# Side-chain swaps in a nanobody against a Eubacteriales SDR oxidoreductase

The starting design was a 117-residue nanobody (VHH) directed at an SDR family NAD(P)-dependent oxidoreductase from Eubacteriales. All structures and binding outcomes described here were computed, and none was measured.

Target sequence, possibly one domain of the protein: MEKRKYIVITGASSGIGWAMAKAFAERGKHLILIARRLERLEALKSEILKDHPQLNILVKAADLSQLVNVYQVYDELKTNFIEVWINNAGFGNYAGVADQDLKKIETMLHLNVEALTIFSSLYVRDYCNVDGTQLINVSSAGGLYHCPRGGYLLRRKILCEQFHRRVVPGT

Starting binder: EVQLVESGGGLVQPGGSLRLSCAASGGTSSINIMGWFRQAPGKEREFVAAIDLSDGSTAYADSVKGRFTISADNSKNTAYLQMNSLKPEDTAVYYCAKHRSYFFEDWGQGTLVTVSS

Predicted complex (target, then binder):
Amino acid sequence: MEKRKYIVITGASSGIGWAMAKAFAERGKHLILIARRLERLEALKSEILKDHPQLNILVKAADLSQLVNVYQVYDELKTNFIEVWINNAGFGNYAGVADQDLKKIETMLHLNVEALTIFSSLYVRDYCNVDGTQLINVSSAGGLYHCPRGGYLLRRKILCEQFHRRVVPGT
Amino acid sequence: EVQLVESGGGLVQPGGSLRLSCAASGGTSSINIMGWFRQAPGKEREFVAAIDLSDGSTAYADSVKGRFTISADNSKNTAYLQMNSLKPEDTAVYYCAKHRSYFFEDWGQGTLVTVSS
Repeated sequence: MEKRKYIVITGASSGIGWAMAKAFAERGKHLILIARRLERLEALKSEILKDHPQLNILVKAADLSQLVNVYQVYDELKTNFIEVWINNAGFGNYAGVADQDLKKIETMLHLNVEALTIFSSLYVRDYCNVDGTQLINVSSAGGLYHCPRGGYLLRRKILCEQFHRRVVPGT
Repeated sequence: EVQLVESGGGLVQPGGSLRLSCAASGGTSSINIMGWFRQAPGKEREFVAAIDLSDGSTAYADSVKGRFTISADNSKNTAYLQMNSLKPEDTAVYYCAKHRSYFFEDWGQGTLVTVSS
């Protein structure tokens, strides 16, 4: 039996993640959609299945600000073949953060980098020698980060430099 | 340098219980997550459970939820895995691991758990 191939999208229930999920569905790709709010994931799944009832769409509601949940989510996916892993979760609205919220900014930056780094490491560990697979890291600010093997990061506005190669946005 | 010492493995009948311990010594880390992985003969190492010592949050593999409980004693830098309702498929070498930065990089030598009548 041939393994079904999935595209994993974190942060799938809004913004760029939502748009990517719909775009991959138009290409006939099976999806695993990860975000914090289950109701938004189920709404997106229902919307896609209206037009593409043949697709398998799995939803995983998880709070990735708790790093142990990254390992649990990844374990739950171990029986699925993941053709493309897209990290798009944990991006905040940088333009709206007040000066007094420096601790909030630092927390948000750590959550974004930490979860993304762990998912990237796990995927590369398991898929770096598997042909036809990609790792894509997406920035809500249009930045691009290069991760080891498997893909390109999209550029984003940089809040933390320590764990990725980053391209500063040209805005 | 981090050293991890596991204990508590052994032979147990199906339905029985064991408690594994993992004492960590040496090293410091800004991320303080300890975890248990297991490897059955001929299979790949798989995640079992993790605990973040900074806030007490826990996660479990689906195969062990409701049967295994991870806990920690921060004053002793020790993680515990309480394994209840053991099944033959739980037979494996259990490895303790500790995060360094963003990866489980420090590993114990493993302790064998055999579930057999």

Residues are numbered sequentially along each chain, without an antibody numbering scheme.

The nanobody lay against a largely helical surface. In CDR3, H99 hydrogen-bonded to target Y71 and packed against both it and I118, while binder Y102, F103 and F104 rested on target T117, S121 and Y71, respectively. Binder I33, A50 and A59 gathered around target V68, and binder I31 touched target L67 and E114.

The framework also took part: its F47 lay on target Y71 and D75, and its E46 and K65 formed salt bridges with target K78 and E76. Each variant carried one swap in the binder and was compared with the incumbent, the best design up to that point.

## 1. E105->D

The CDR3 swap E105->D was predicted to destabilize the complex. Glutamate had made no steady target contact, and with aspartate the binder could not be placed confidently. The swap kept the charge and removed one methylene, so an effect on loop shape was possible, but the contacts offered no explanation. The starting design was retained.

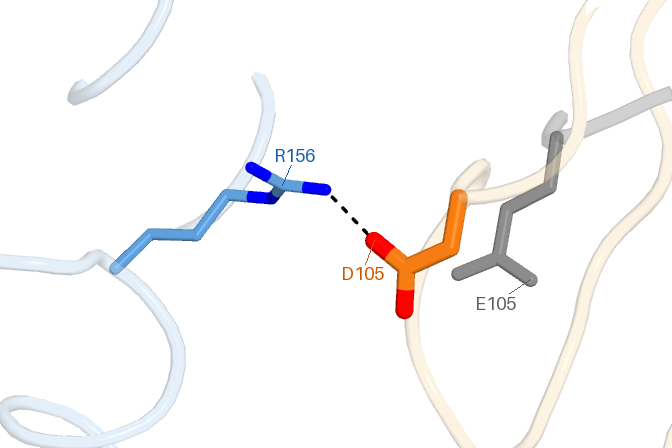
E105->D is shown near target R156, with the old side chain in gray, the new one in orange and target residues in blue. Throughout, dashed lines are the polar contacts of just the one model drawn; the text goes by what most predictions agree on, which may be fewer bonds.

## 2. Y102->F

Destabilization was predicted for Y102->F, in CDR3. The tyrosine had packed against target T117, whereas the phenylalanine variant had no reliable pose. Only the hydroxyl differed, suggesting that it mattered for solvation or loop conformation, although it had shown no hydrogen bond to the target. The swap was dropped.

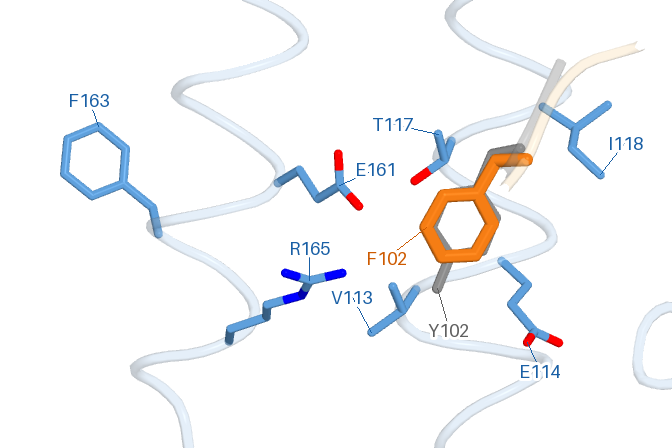
Y102->F is shown with target residues including E114, T117 and I118.

## 3. A59->R

In CDR2, A59->R was predicted to make the complex less stable. Alanine had fitted against target V68 and Q72, and the arginine variant's placement was uncertain. A site occupied by a methyl group may have lacked room for a long, charged side chain. The incumbent was unchanged.

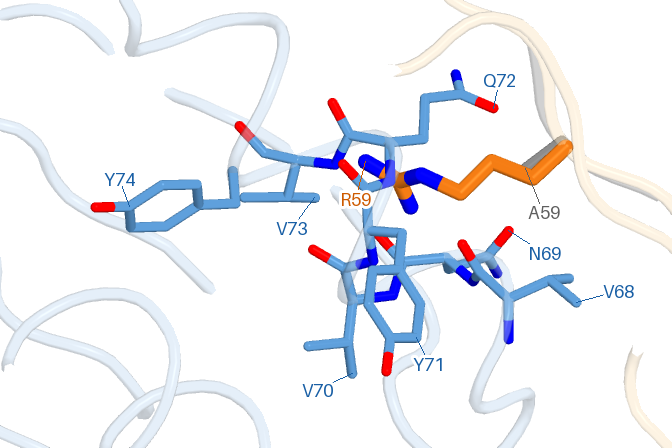
A59->R is shown with the variant laid onto the earlier pose, beside target V68 through Y74.

## 4. D55->N

The CDR2 swap D55->N was predicted to stabilize the complex. Aspartate had lacked a steady partner, while asparagine hydrogen-bonded to Q66 in a target loop. Unlike a carboxylate, an amide can donate as well as accept hydrogen bonds, which may have helped in this particular background. The variant became the incumbent.

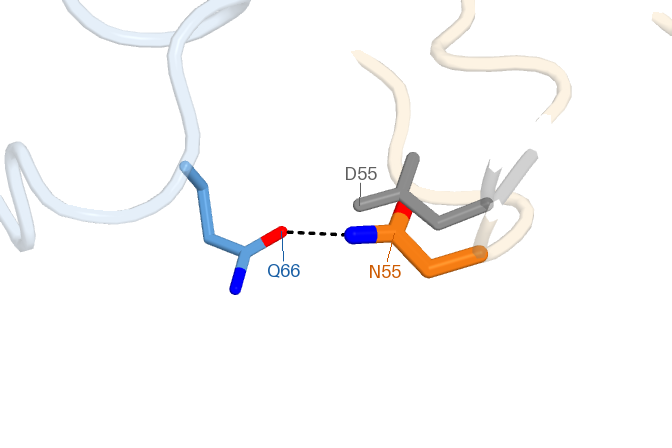
D55->N is shown beside target Q66.

## 5. D52->R

A large destabilization was predicted for D52->R, in CDR2. Aspartate had only grazed target V68, and no dependable pose emerged with arginine. So slight a contact could not account for the loss. Added bulk and reversed charge beside a hydrophobic patch may have disturbed the fit or the loop itself. The variant was discarded.

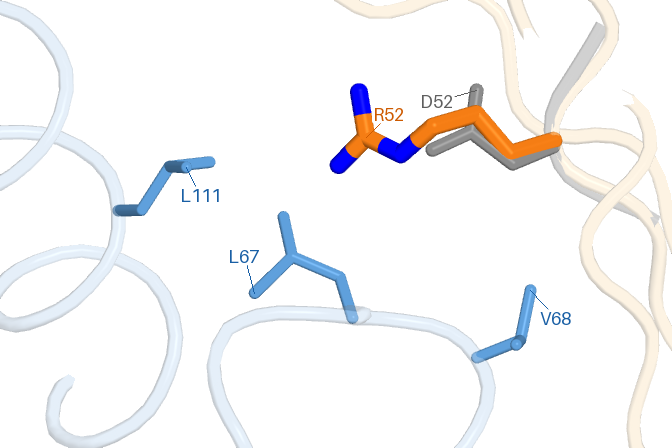
D52->R is shown with the variant laid onto the earlier pose, near target L67, V68 and L111.

## 6. H99->L

H99->L, in CDR3, was predicted to stabilize the complex substantially. Histidine had hydrogen-bonded to target Y71 and packed against Y71 and I118; leucine kept only the Y71 packing.

The surrounding interface also shifted. Binder Y102 gained contact with target I118, and binder F103 with target L122. In the framework, a backbone hydrogen bond between R45 and target K78 replaced the salt bridge from binder E46, and binder F47 left target Y71.

A nonpolar side chain plausibly suited this hydrophobic patch better than a polar ring, letting CDR3 settle against the helices at the cost of a hydrogen bond. The new incumbent carried N55 and L99.

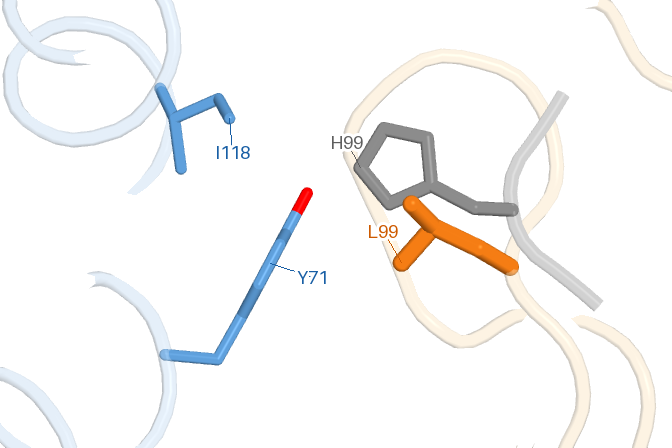
H99->L is shown with target Y71 and I118.

## 7. S57->R

Predicted stability was about the same after S57->R, in CDR2. Serine had hydrogen-bonded to target Q66. The arginine variant adopted a different pose, with R57 against target E47 and close to the like-charged target K50. The tie therefore compared two binding arrangements and did not show that arginine fitted the original site. Serine was kept.

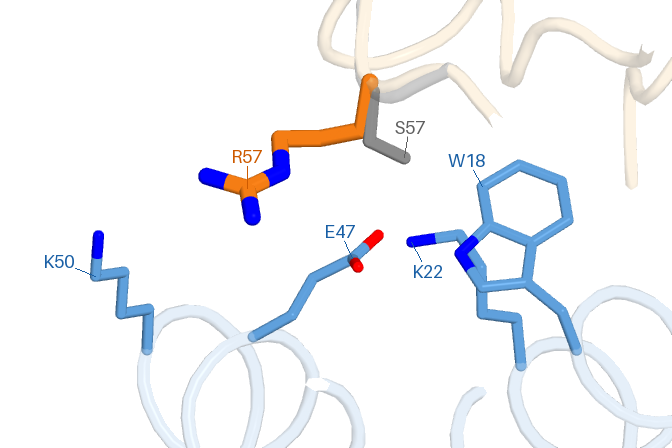
S57->R is shown with the old binder laid onto the new pose, near target W18, K22, E47 and K50.

## 8. I31->R

For the CDR1 swap I31->R, the prediction was a more stable complex. In the incumbent, isoleucine no longer held a steady target contact, whereas arginine formed a salt bridge with target E114. A polar side chain may have suited this acidic neighborhood better than an unengaged hydrophobic one, though the share due to the bridge was unclear. R31 joined N55 and L99 in the incumbent.

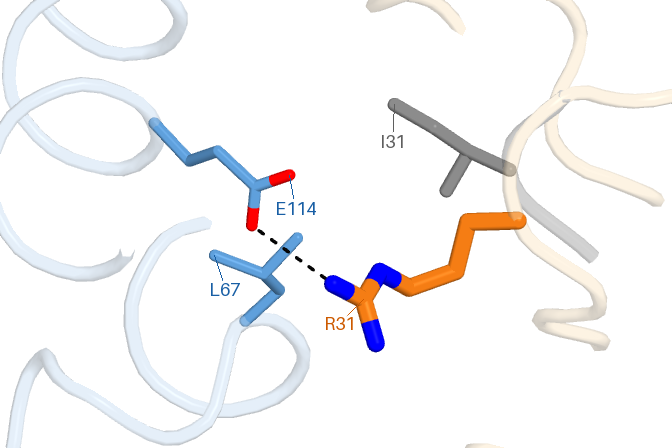
I31->R is shown with target L67 and E114.

## 9. F103->L

F103->L, in CDR3, left predicted stability essentially unchanged. Phenylalanine had packed against target S121, L122 and R125. Leucine kept the first two and exchanged R125 for target F163. Hydrophobic coverage of this helix apparently did not require an aromatic ring. The incumbent stood.

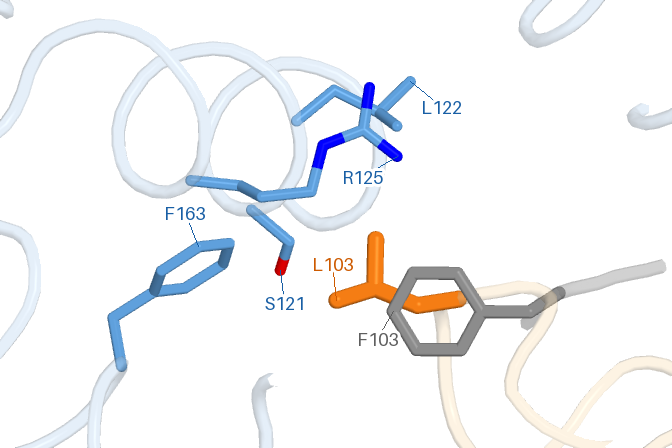
F103->L is shown with target S121, L122, R125 and F163.

## 10. F104->Y

The complex was predicted to be destabilized by F104->Y, also in CDR3. Both rings packed against target Y71, so the contacts did not explain the difference. The added hydroxyl gained no hydrogen bond to the target and may have been crowded or costly to bury. Phenylalanine was retained.

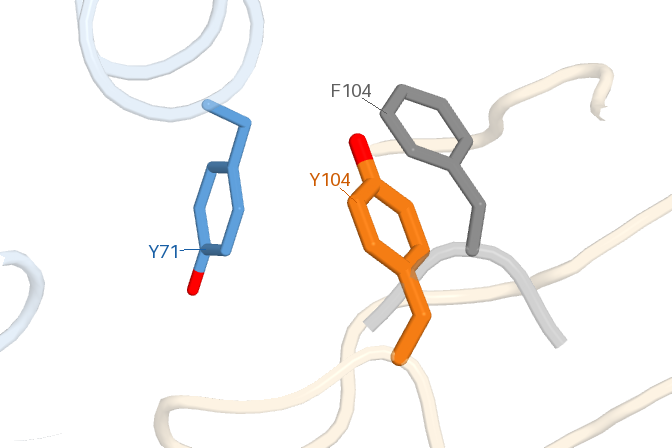
F104->Y is shown against target Y71.

## 11. R31->H

No appreciable change in stability was predicted for R31->H, in CDR1. The salt bridge to target E114 disappeared and histidine found no steady partner, while binder F103 gained contact with target F163. That packing may have compensated, or replacing isoleucine with a polar residue may have mattered more than the bridge. Arginine stayed in the incumbent.

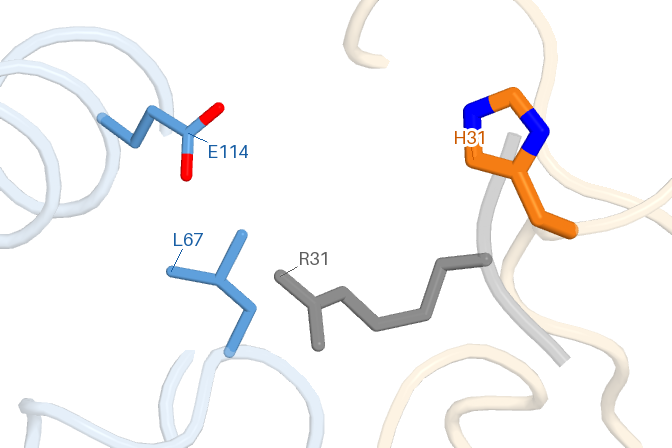
R31->H is shown with target L67 and E114.

## 12. I51->T

The CDR2 swap I51->T was predicted to be roughly neutral. Isoleucine and threonine each made only marginal contact with target V68, suggesting that the smaller, more polar side chain had little opportunity to affect the interface. It was not carried forward.

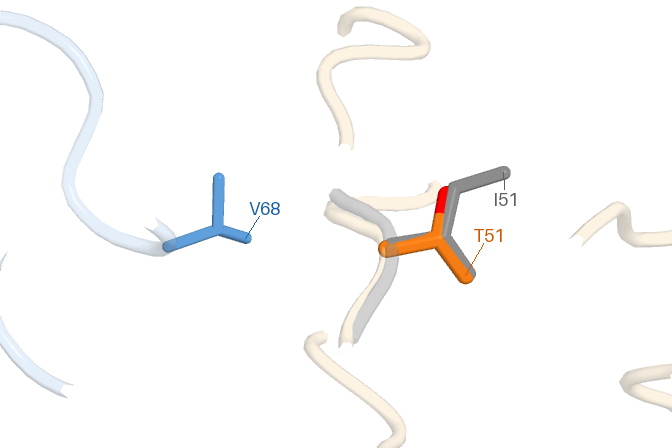
I51->T is shown near target V68.

## 13. I51->V

With I51->V, predicted stability again matched the incumbent's. Valine brushed target V68 as lightly as isoleucine had, so the removed carbon probably contributed little to packing between the proteins. Isoleucine remained.

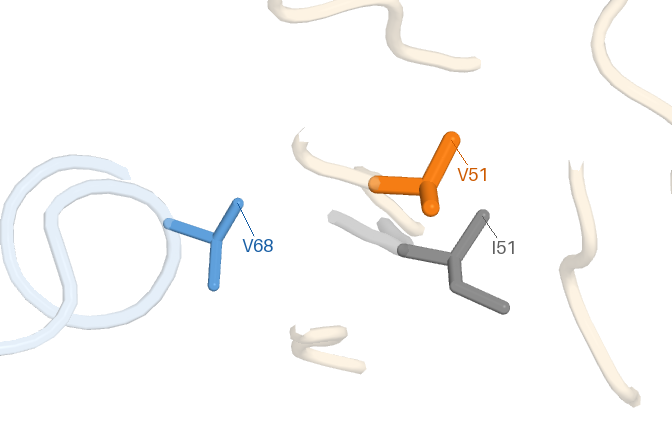
I51->V is shown near target V68.

## 14. F103->Y

F103->Y was predicted neither to stabilize nor to destabilize the complex noticeably. Tyrosine preserved the CDR3 packing on target S121, L122 and R125 and added a hydrogen bond to the S121 backbone. That bond may only have repaid the cost of removing water from the hydroxyl. The swap was not adopted.

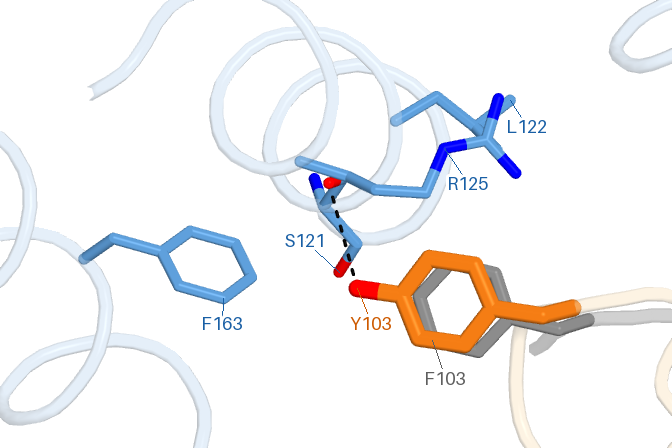
F103->Y is shown with target S121, L122, R125 and F163.

## 15. I51->Y

The prediction for I51->Y was also one of little change. Despite its size, tyrosine had the same glancing contact with target V68 as isoleucine. Together with the threonine and valine variants, this suggested that the side chain lay mostly outside the interface. The incumbent was kept.

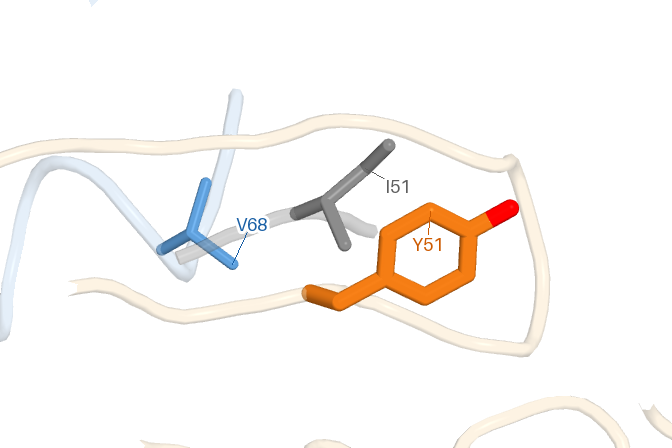
I51->Y is shown near target V68.

## 16. N55->D

The reversion N55->D had no clear effect on predicted stability. Aspartate lost the hydrogen bond to target Q66, and binder S57 lost its bond to the same residue. The earlier advantage of asparagine was thus not reproduced with L99 and R31 present, so it may have depended on the background or been less robust than it first appeared. N55 was retained.

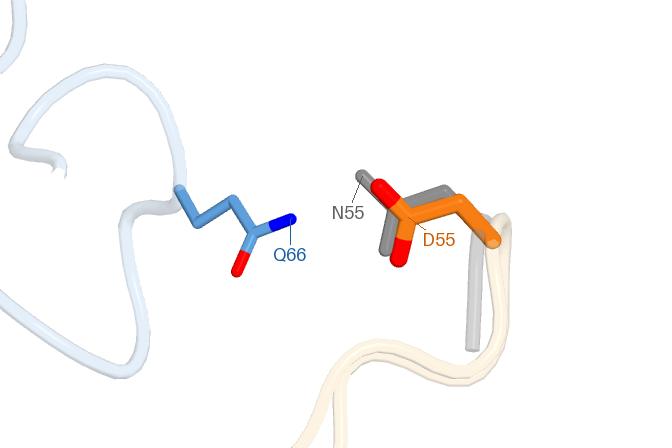
N55->D is shown beside target Q66.

## The final design and what the target favors

The best design overall was variant 8, which combined I31->R, D55->N and H99->L. It had a confidently modelled interface and was predicted to form a far more stable complex than the starting design.

Final binder: EVQLVESGGGLVQPGGSLRLSCAASGGTSSRNIMGWFRQAPGKEREFVAAIDLSNGSTAYADSVKGRFTISADNSKNTAYLQMNSLKPEDTAVYYCAKLRSYFFEDWGQGTLVTVSS

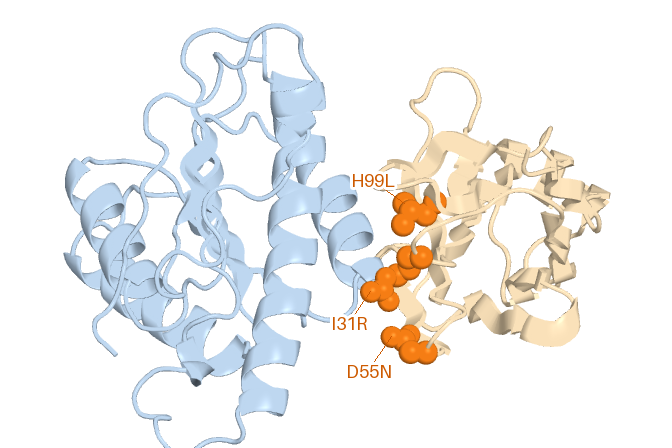
The whole final complex is shown with the target in pale blue, the binder in pale orange and the side chains that differ from the start as orange spheres.

The predictions chiefly favored hydrophobic CDR3 packing against the target helices. Around target Y71, they preferred leucine to histidine at binder position 99, the largest gain, and phenylalanine to tyrosine at 104. Binder position 102, over target T117 and I118, favored tyrosine over phenylalanine. Position 103, over target S121 and L122, accepted phenylalanine, leucine or tyrosine.

Elsewhere, the predictions favored a small residue at binder position 59, against target V68 and Q72, and a polar one, arginine or histidine, at 31 near target E114. Hydrogen bonds from binder N55 and S57 to target Q66 appeared dispensable in the final background, and binder position 51 tolerated every replacement tried. Framework contacts with target K60, Q72, D75 and K78 completed the modelled interface, but the binder residues making them were never varied.

The predictions argued against arginine at binder position 59 and especially at 52, both near target V68, and against shortening binder E105 to aspartate. They also gave no reason to add hydrogen bonds for their own sake: the largest gain came with the loss of one at position 99, and a new one at 103 brought no predicted benefit.